The starting design is a nanobody that settles into no reliable position on its target, a DUF3168 domain-containing protein from Lactobacillaceae.

The target sequence: MPDQELFDRLYQLAQQLGYRVYDHLPMESEPVDYPFVVISDVTLVPATYKDSLGGHFTIDLHVWASGDNRYLVAQIINGLSRLGRGLFLTPHFRFQGRPGANQQQILVDQSVPDTVLMHGVLTLTYDLC

The starting binder: QVQLVESGGGLVRPGGSLRLSCAASGSSSRFDAMGWYRQAPGKQRELVARIKFTGISDYADSVKGRFTISRDNAKNAVYLQMNSLKPEDTAVYYCNAKGPGRRGQEYWGQGTQVTVSS

Computed backbone of the complex, before any changes:
Amino acid sequence: MPDQELFDRLYQLAQQLGYRVYDHLPMESEPVDYPFVVISDVTLVPATYKDSLGGHFTIDLHVWASGDNRYLVAQIINGLSRLGRGLFLTPHFRFQGRPGANQQQILVDQSVPDTVLMHGVLTLTYDLC
Amino acid sequence: QVQLVESGGGLVRPGGSLRLSCAASGSSSRFDAMGWYRQAPGKQRELVARIKFTGISDYADSVKGRFTISRDNAKNAVYLQMNSLKPEDTAVYYCNAKGPGRRGQEYWGQGTQVTVSS
């Protein structure tokens, strides 16, 4: 499945860059240090025009850092954004990154009482070749 | 414990408008996607609209151009502006939220009734 291979390869590459990577938000009881990355499931976005070859794949990468550390989150997002450039190969598929369609946002996360976290989100976009 | 609380439902005439709101309460609520589903009597629950943290939105074909979804990430809140309402839009509307990650936890509200009738 192309979506599974895309996810698995991105997960592996993010780990190789040295980040703590999860496929879910760690439970409060889990021993986890900041910063860390959570990779969401792959989403197929259907084409809206009949002359398109098909939709494209998007995947969100979430970054959390402790404190008011916006710069650290931005650095991690910048590093991860490189994974959305150029040709991206998995065991059975080829993907072409669309960096111009990528999106990012960084916000203060105050959902935990008396705690300040910085939360960044990067959306990477790919075409299946 | 995460709890989703819907508001804004009610009775409205055809062509009218309603704005649904849903806010998460409880500790440690961080969501990748939030949205609205609806269920009419005798029908299956269906997606109405969904919005990701980044603002990417998806709509059911039956509501495109009439409904607008938005979210406030800082408040973990999602809103549905429903315009040009039709009797076919009558249903219980449920708020939904999914935590980040492939195995992110999914949460549902208890629902709010929307009734469109003369």

Every structure and binding effect here is computed, not measured. Residues are numbered sequentially along each chain, not by an antibody scheme.

The first step alters the binder with tyrosine in place of Ser29 in CDR1 and serine in place of Lys52 in CDR2. Its predicted grip is thereby tightened. A definite pose emerges, with Tyr29 against target Leu25 and Trp64, and Ser52 just grazing target Asp60. An aromatic ring plausibly suits that hydrophobic patch, though removing the long, charged lysine may also help. Both edits enter the working design.

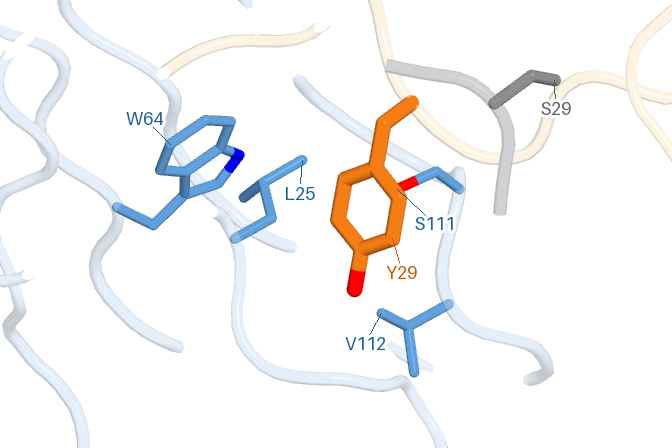
Tyrosine (orange) in place of Ser29 (gray), with target Leu25, Trp64, Ser111 and Val112 in blue. These views use one predicted model apiece and draw its polar contacts as dashes; the text counts only contacts that most of the models share.

With alanine in place of Ser28 and lysine in place of Arg30, both in CDR1, predicted binding goes down. Ala28 touches target Ser111 but loses the backbone hydrogen bond to it. Arg30 lies along target Leu107, Asp109 and His119, forming a salt bridge with Asp109 and a hydrogen bond to the backbone of target Val108. Lys30 keeps only the His119 contact, and the binder's framework Asn73 leaves target Leu107. Neither edit is kept.

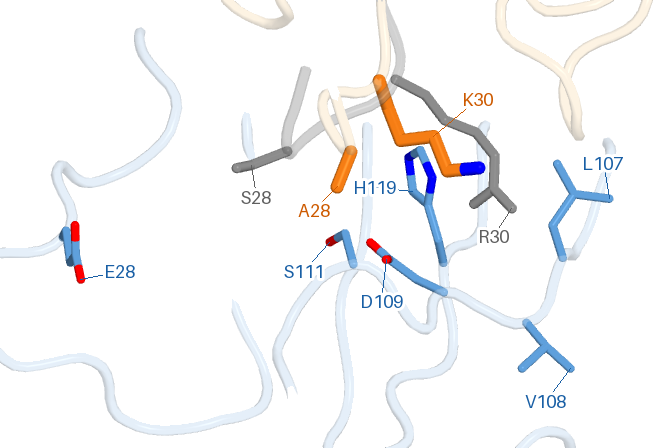
Alanine in place of Ser28 and lysine in place of Arg30, with target Leu107, Asp109, Ser111 and His119.

Lysine in place of Arg30, on its own, is a predicted loss for binding. The same contacts disappear at binder positions 30 and 73, so the previous setback needs no contribution from alanine. Lysine preserves the positive charge, which suggests that charge alone cannot stand in for arginine's broad, hydrogen-bonding guanidinium group. Arg30 stays.

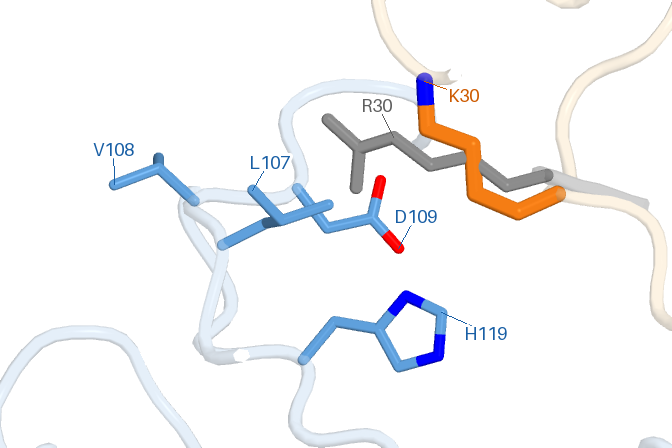
Lysine in place of Arg30, with target Leu107, Val108, Asp109 and His119.

For phenylalanine in place of Gly101 in CDR3, computed binding is much lower. Glycine hydrogen-bonds through its backbone to target Ser40, whereas the variant has no dependable pose. The loop probably runs too close to the target strand to fit a ring, or needs glycine's backbone freedom. The edit is dropped.

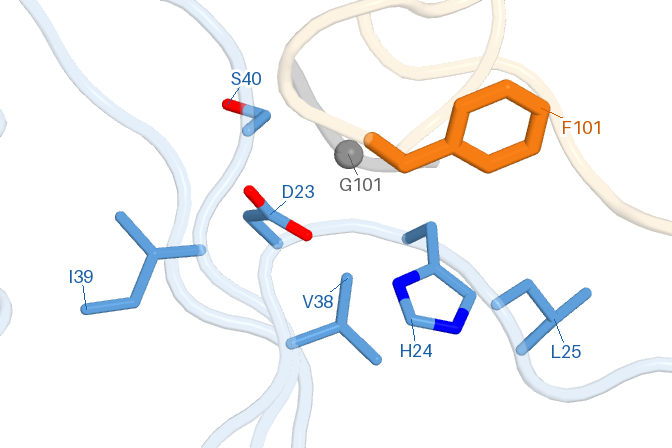
Phenylalanine in place of Gly101, with target Leu25, Val38, Ile39 and Ser40.

The binder next takes threonine in place of Ser28 and asparagine in place of Phe53 in CDR2. Its modelled grip loosens sharply, and no clear pose remains. In the working design, Phe53 covers target Gln105, Leu107, His119 and Val121 on the face of the strands. A small polar amide is unlikely to cover that surface as well, but the branched threonine could also disturb the backbone bond to target Ser111. Both edits are discarded.

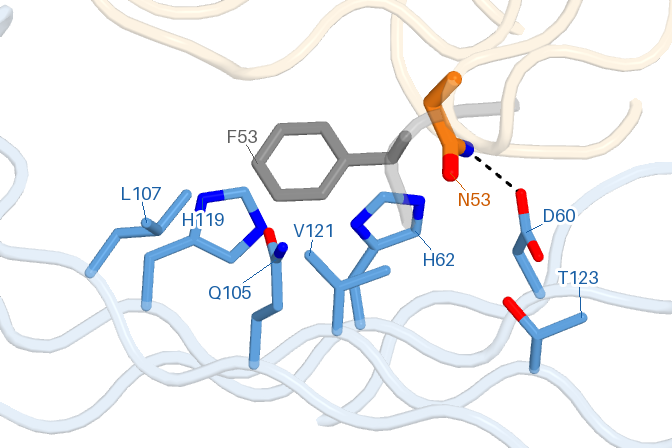
Asparagine in place of Phe53, with target Gln105, Leu107, His119 and Val121.

With arginine in place of Tyr29 and tyrosine in place of Thr54 in CDR2, expected binding falls steeply. The binder can no longer be placed with confidence. One edit swaps the ring on target Leu25 and Trp64 for a charge. The other puts a bulky ring where threonine fits against target Gln103 and Val121 and hydrogen-bonds to target Thr123. Either could be responsible, and neither is kept.

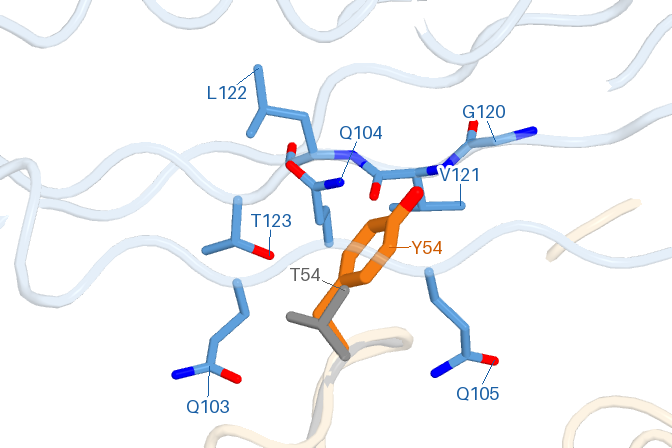
Tyrosine in place of Thr54, laid onto the earlier design's pose, with target Gln103, Val121 and Thr123.

Isoleucine in place of Arg30 is a loss for modelled binding. Like lysine, it retains only target His119. The binder also loses the Ser28 bond to target Ser111, the Tyr29 contact with target Leu25 and the Asn73 contact with target Leu107. A branched hydrophobic side chain here seems to shift the surrounding loop, and the working design is unchanged.

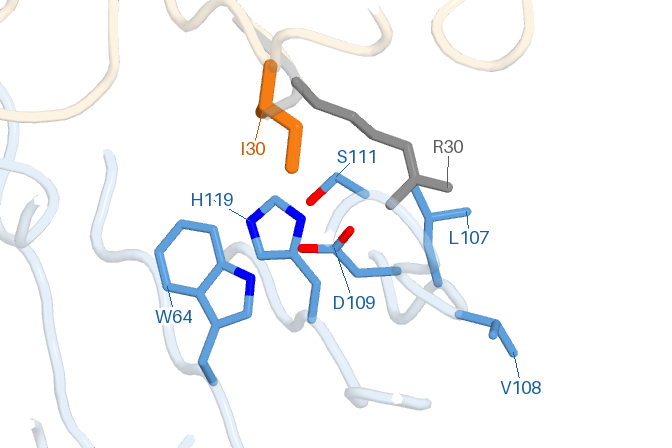
Isoleucine in place of Arg30, with target Leu107, Asp109, Ser111 and His119.

For leucine in place of Asp32 in CDR1 and tyrosine in place of Arg102 in CDR3, predicted binding is far lower. Asp32 hydrogen-bonds to target Ser40 and His62, despite sitting near the like charge of target Asp60. Arg102 rests on target Phe7, forms a salt bridge with target Asp41, hydrogen-bonds to target Gln4 and pairs backbone to backbone with target Asp23 and Ile39. The variant finds no settled pose, perhaps because leucine offers no side-chain hydrogen bonds and tyrosine no charge. Both edits are set aside.

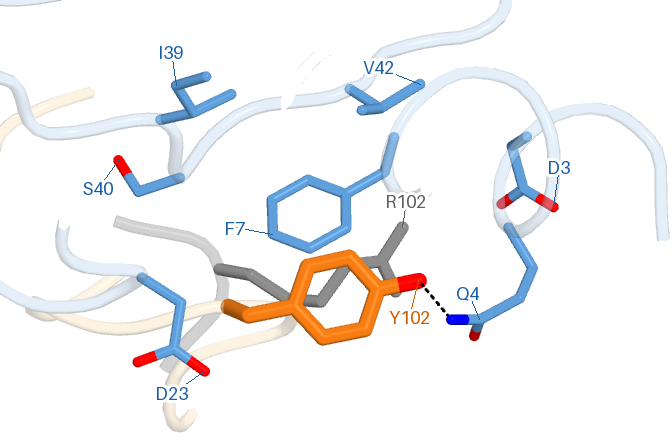
Tyrosine in place of Arg102, with target Gln4, Phe7, Asp23 and Ile39.

The next step puts isoleucine in place of Arg50 in CDR2 and tyrosine in place of Arg103 in CDR3. The computed grip stays about as it was. Arg50 only brushes target Thr43, and Ile50 has no lasting contact. Tyr103 gives up arginine's backbone bond and packing with target Asp23 for a faint touch. Elsewhere, binder Lys98 gains a salt bridge to target Asp41 as Arg102 stops packing against it, and Arg30 loses its bridge to target Asp109. These changes may offset one another, and the edits are not carried forward.

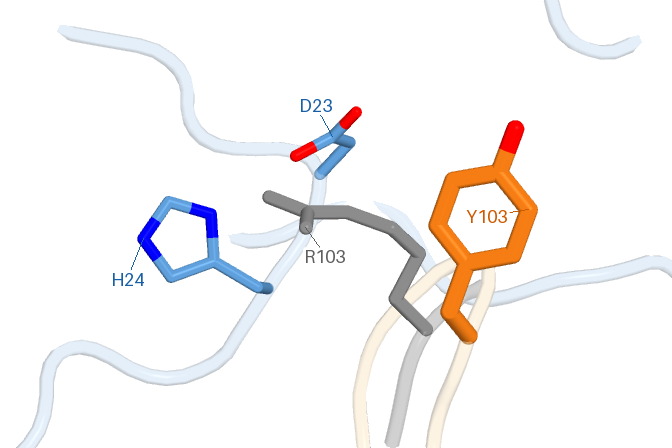
Tyrosine in place of Arg103, with target Asp23 and His24.

With glycine in place of Ser52 and aspartate in place of Gly101, modelled binding drops a long way. The pose becomes uncertain. Ser52 hardly meets target Asp60, so crowding at the Gly101 bond to target Ser40 seems the likelier cause, although a more flexible CDR2 cannot be excluded. Neither edit is kept.

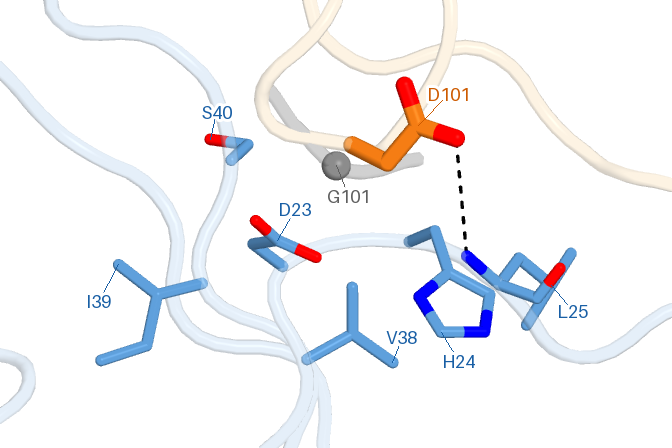
Aspartate in place of Gly101, with target Asp23, Val38, Ile39 and Ser40.

Tyrosine in place of Ser28, together with histidine in place of Gly101, is a large predicted loss. The original residues bond through their backbones to target Ser111 and Ser40 respectively, and the variant has no trustworthy pose. Histidine may crowd the strand as phenylalanine appears to, but the tyrosine's share is unknown. Both are dropped.

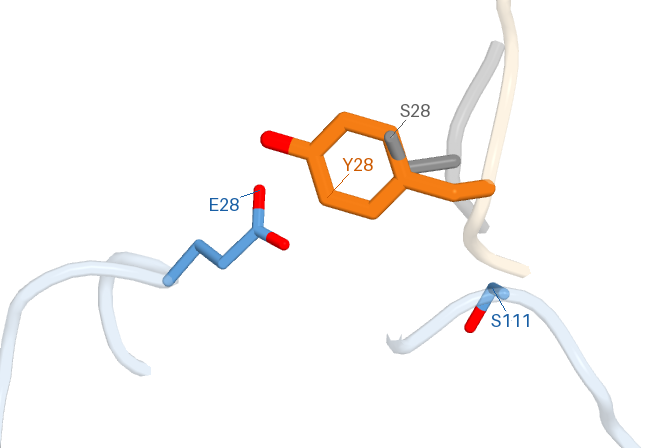
Tyrosine in place of Ser28, laid onto the earlier design's pose, with target Glu28 and Ser111.

For lysine in place of Ser28, computed binding is much higher. Lys28 only skims target Leu25, Ser111, Val112 and Pro113, while the backbone bond to Ser111 passes to binder Tyr29. Binder Ile56 now meets target Thr58, and Arg30 gains a hydrogen bond to target His119. Against that, Arg30 loses its salt bridge and Asn73 leaves target Leu107. These contacts do not readily explain so large a gain, though attraction to nearby target Glu28 may contribute. Lys28 joins the working design.

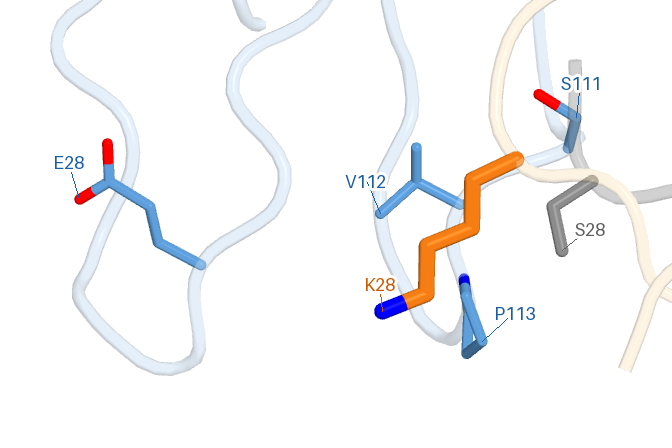
Lysine in place of Ser28, with target Glu28, Ser111, Val112 and Pro113.

The binder is then altered by threonine in place of Ser57 in CDR2. Its expected grip is essentially unchanged. Neither residue stays in contact with the target, so the added methyl group presumably has nothing to act on. Ser57 is retained.

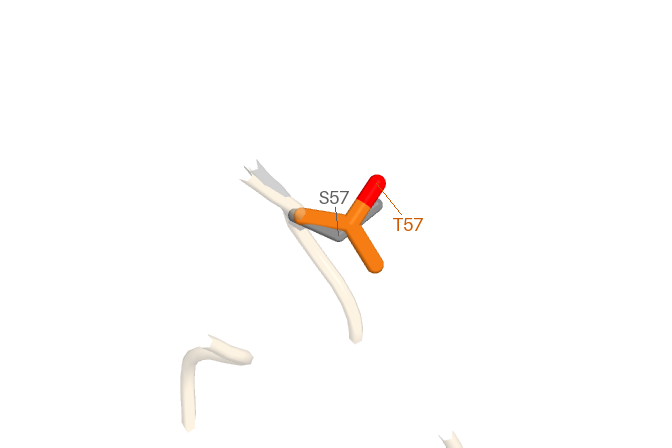
Threonine in place of Ser57, with no target residue close enough to draw.

With tyrosine in place of Phe53 and threonine in place of Pro100 in CDR3, predicted binding goes down sharply. No firm pose survives. Phe53 by now touches target His62 as well as its earlier partners, and Pro100 nestles against target Leu25, Val38, His62 and Trp64. Each edit brings a hydroxyl into a packed surface, and threonine also removes proline's rigidity. Their effects cannot be separated, and both are discarded.

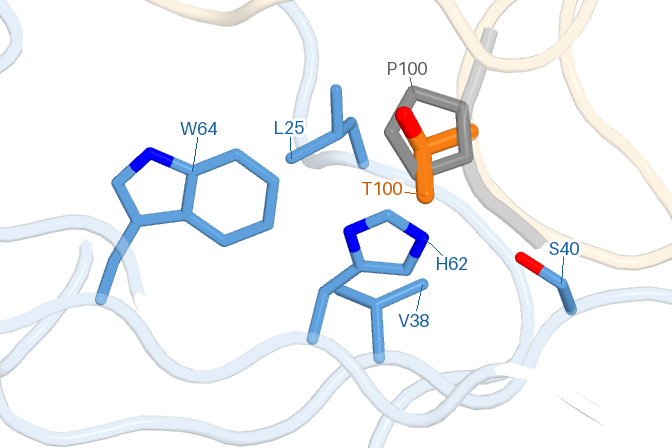
Threonine in place of Pro100, with target Leu25, Val38, His62 and Trp64.

Glycine in place of Arg30, with histidine in place of Arg103, is a gain for predicted binding. Gly30 gives up arginine's contacts with target Leu107, Val108, Asp109 and His119, and only just reaches target Ser111. At binder position 103, the backbone bond moves from target Asp23 to target Asp41. Binder Tyr29, Thr54 and Ile56 pick up target Pro26, Gln104 and Gln103 respectively, while binder Phe53, Ile56 and Pro100 let go of target His62, Thr58 and Val38. Glycine may let the loop resettle in a way that lysine and isoleucine do not, but it arrives with His103 and with Lys28 already present, so the credit is uncertain. Both edits are kept.

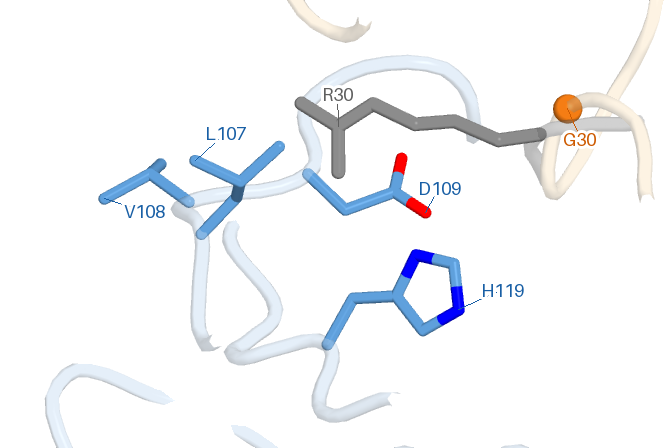
Glycine in place of Arg30, with target Leu107, Val108, Asp109 and His119.

This working design is the best overall, carrying Lys28, Tyr29, Gly30, Ser52 and His103. Its interface is confidently modelled, and it is predicted to bind far better than the starting design.

The final sequence: QVQLVESGGGLVRPGGSLRLSCAASGSKYGFDAMGWYRQAPGKQRELVARISFTGISDYADSVKGRFTISRDNAKNAVYLQMNSLKPEDTAVYYCNAKGPGRHGQEYWGQGTQVTVSS

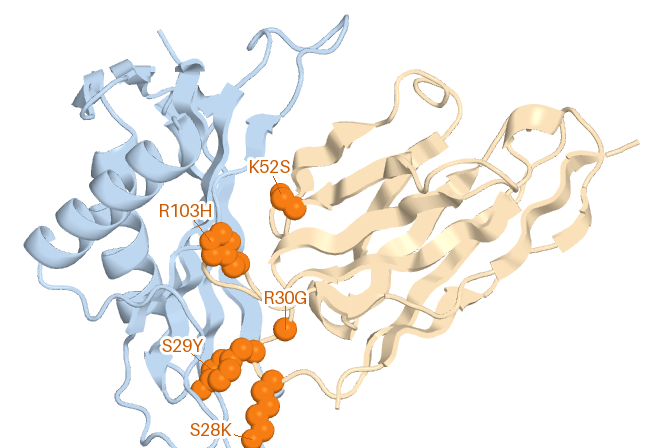
The whole final complex, with the target in pale blue, the binder in pale orange and the side chains that differ from the start as orange spheres.

Against this target, the predictions favor a binder with rings on the hydrophobic patches. Tyr29 sits among target Leu25, Pro26, Phe36, Trp64, Val112 and Leu117 and hydrogen-bonds to target Tyr34. Pro100 shares target Leu25 and Trp64, while Phe53 covers the strands around target Leu107 and Val121. Beside it, the small polar Thr54 and the aliphatic Ile56 meet target Gln103 and Thr123.

Around this core they favor positive side chains facing the target's acids. Lys28, the clearest single gain, pairs with target Glu28 in the final model, as Lys98 does with target Asp41 and Arg102 with target Asp8. Hydrogen bonds complete the fit, from Asp32 to target Ser40 and His62, from framework Asn73 to target Gln105, and from the CDR3 backbone to target Asp23, Ser40 and Asp41, with glycine preferred at binder position 101.

The predictions disfavor bulk at binder position 101 and lysine or isoleucine at 30, where glycine is accepted alongside His103. On the weaker evidence of paired edits, they also discourage a charge at 29, more polar residues at 53 or 100, a large ring at 54, and the loss of Asp32 or Arg102. Binder positions 50 and 57 appear to matter little.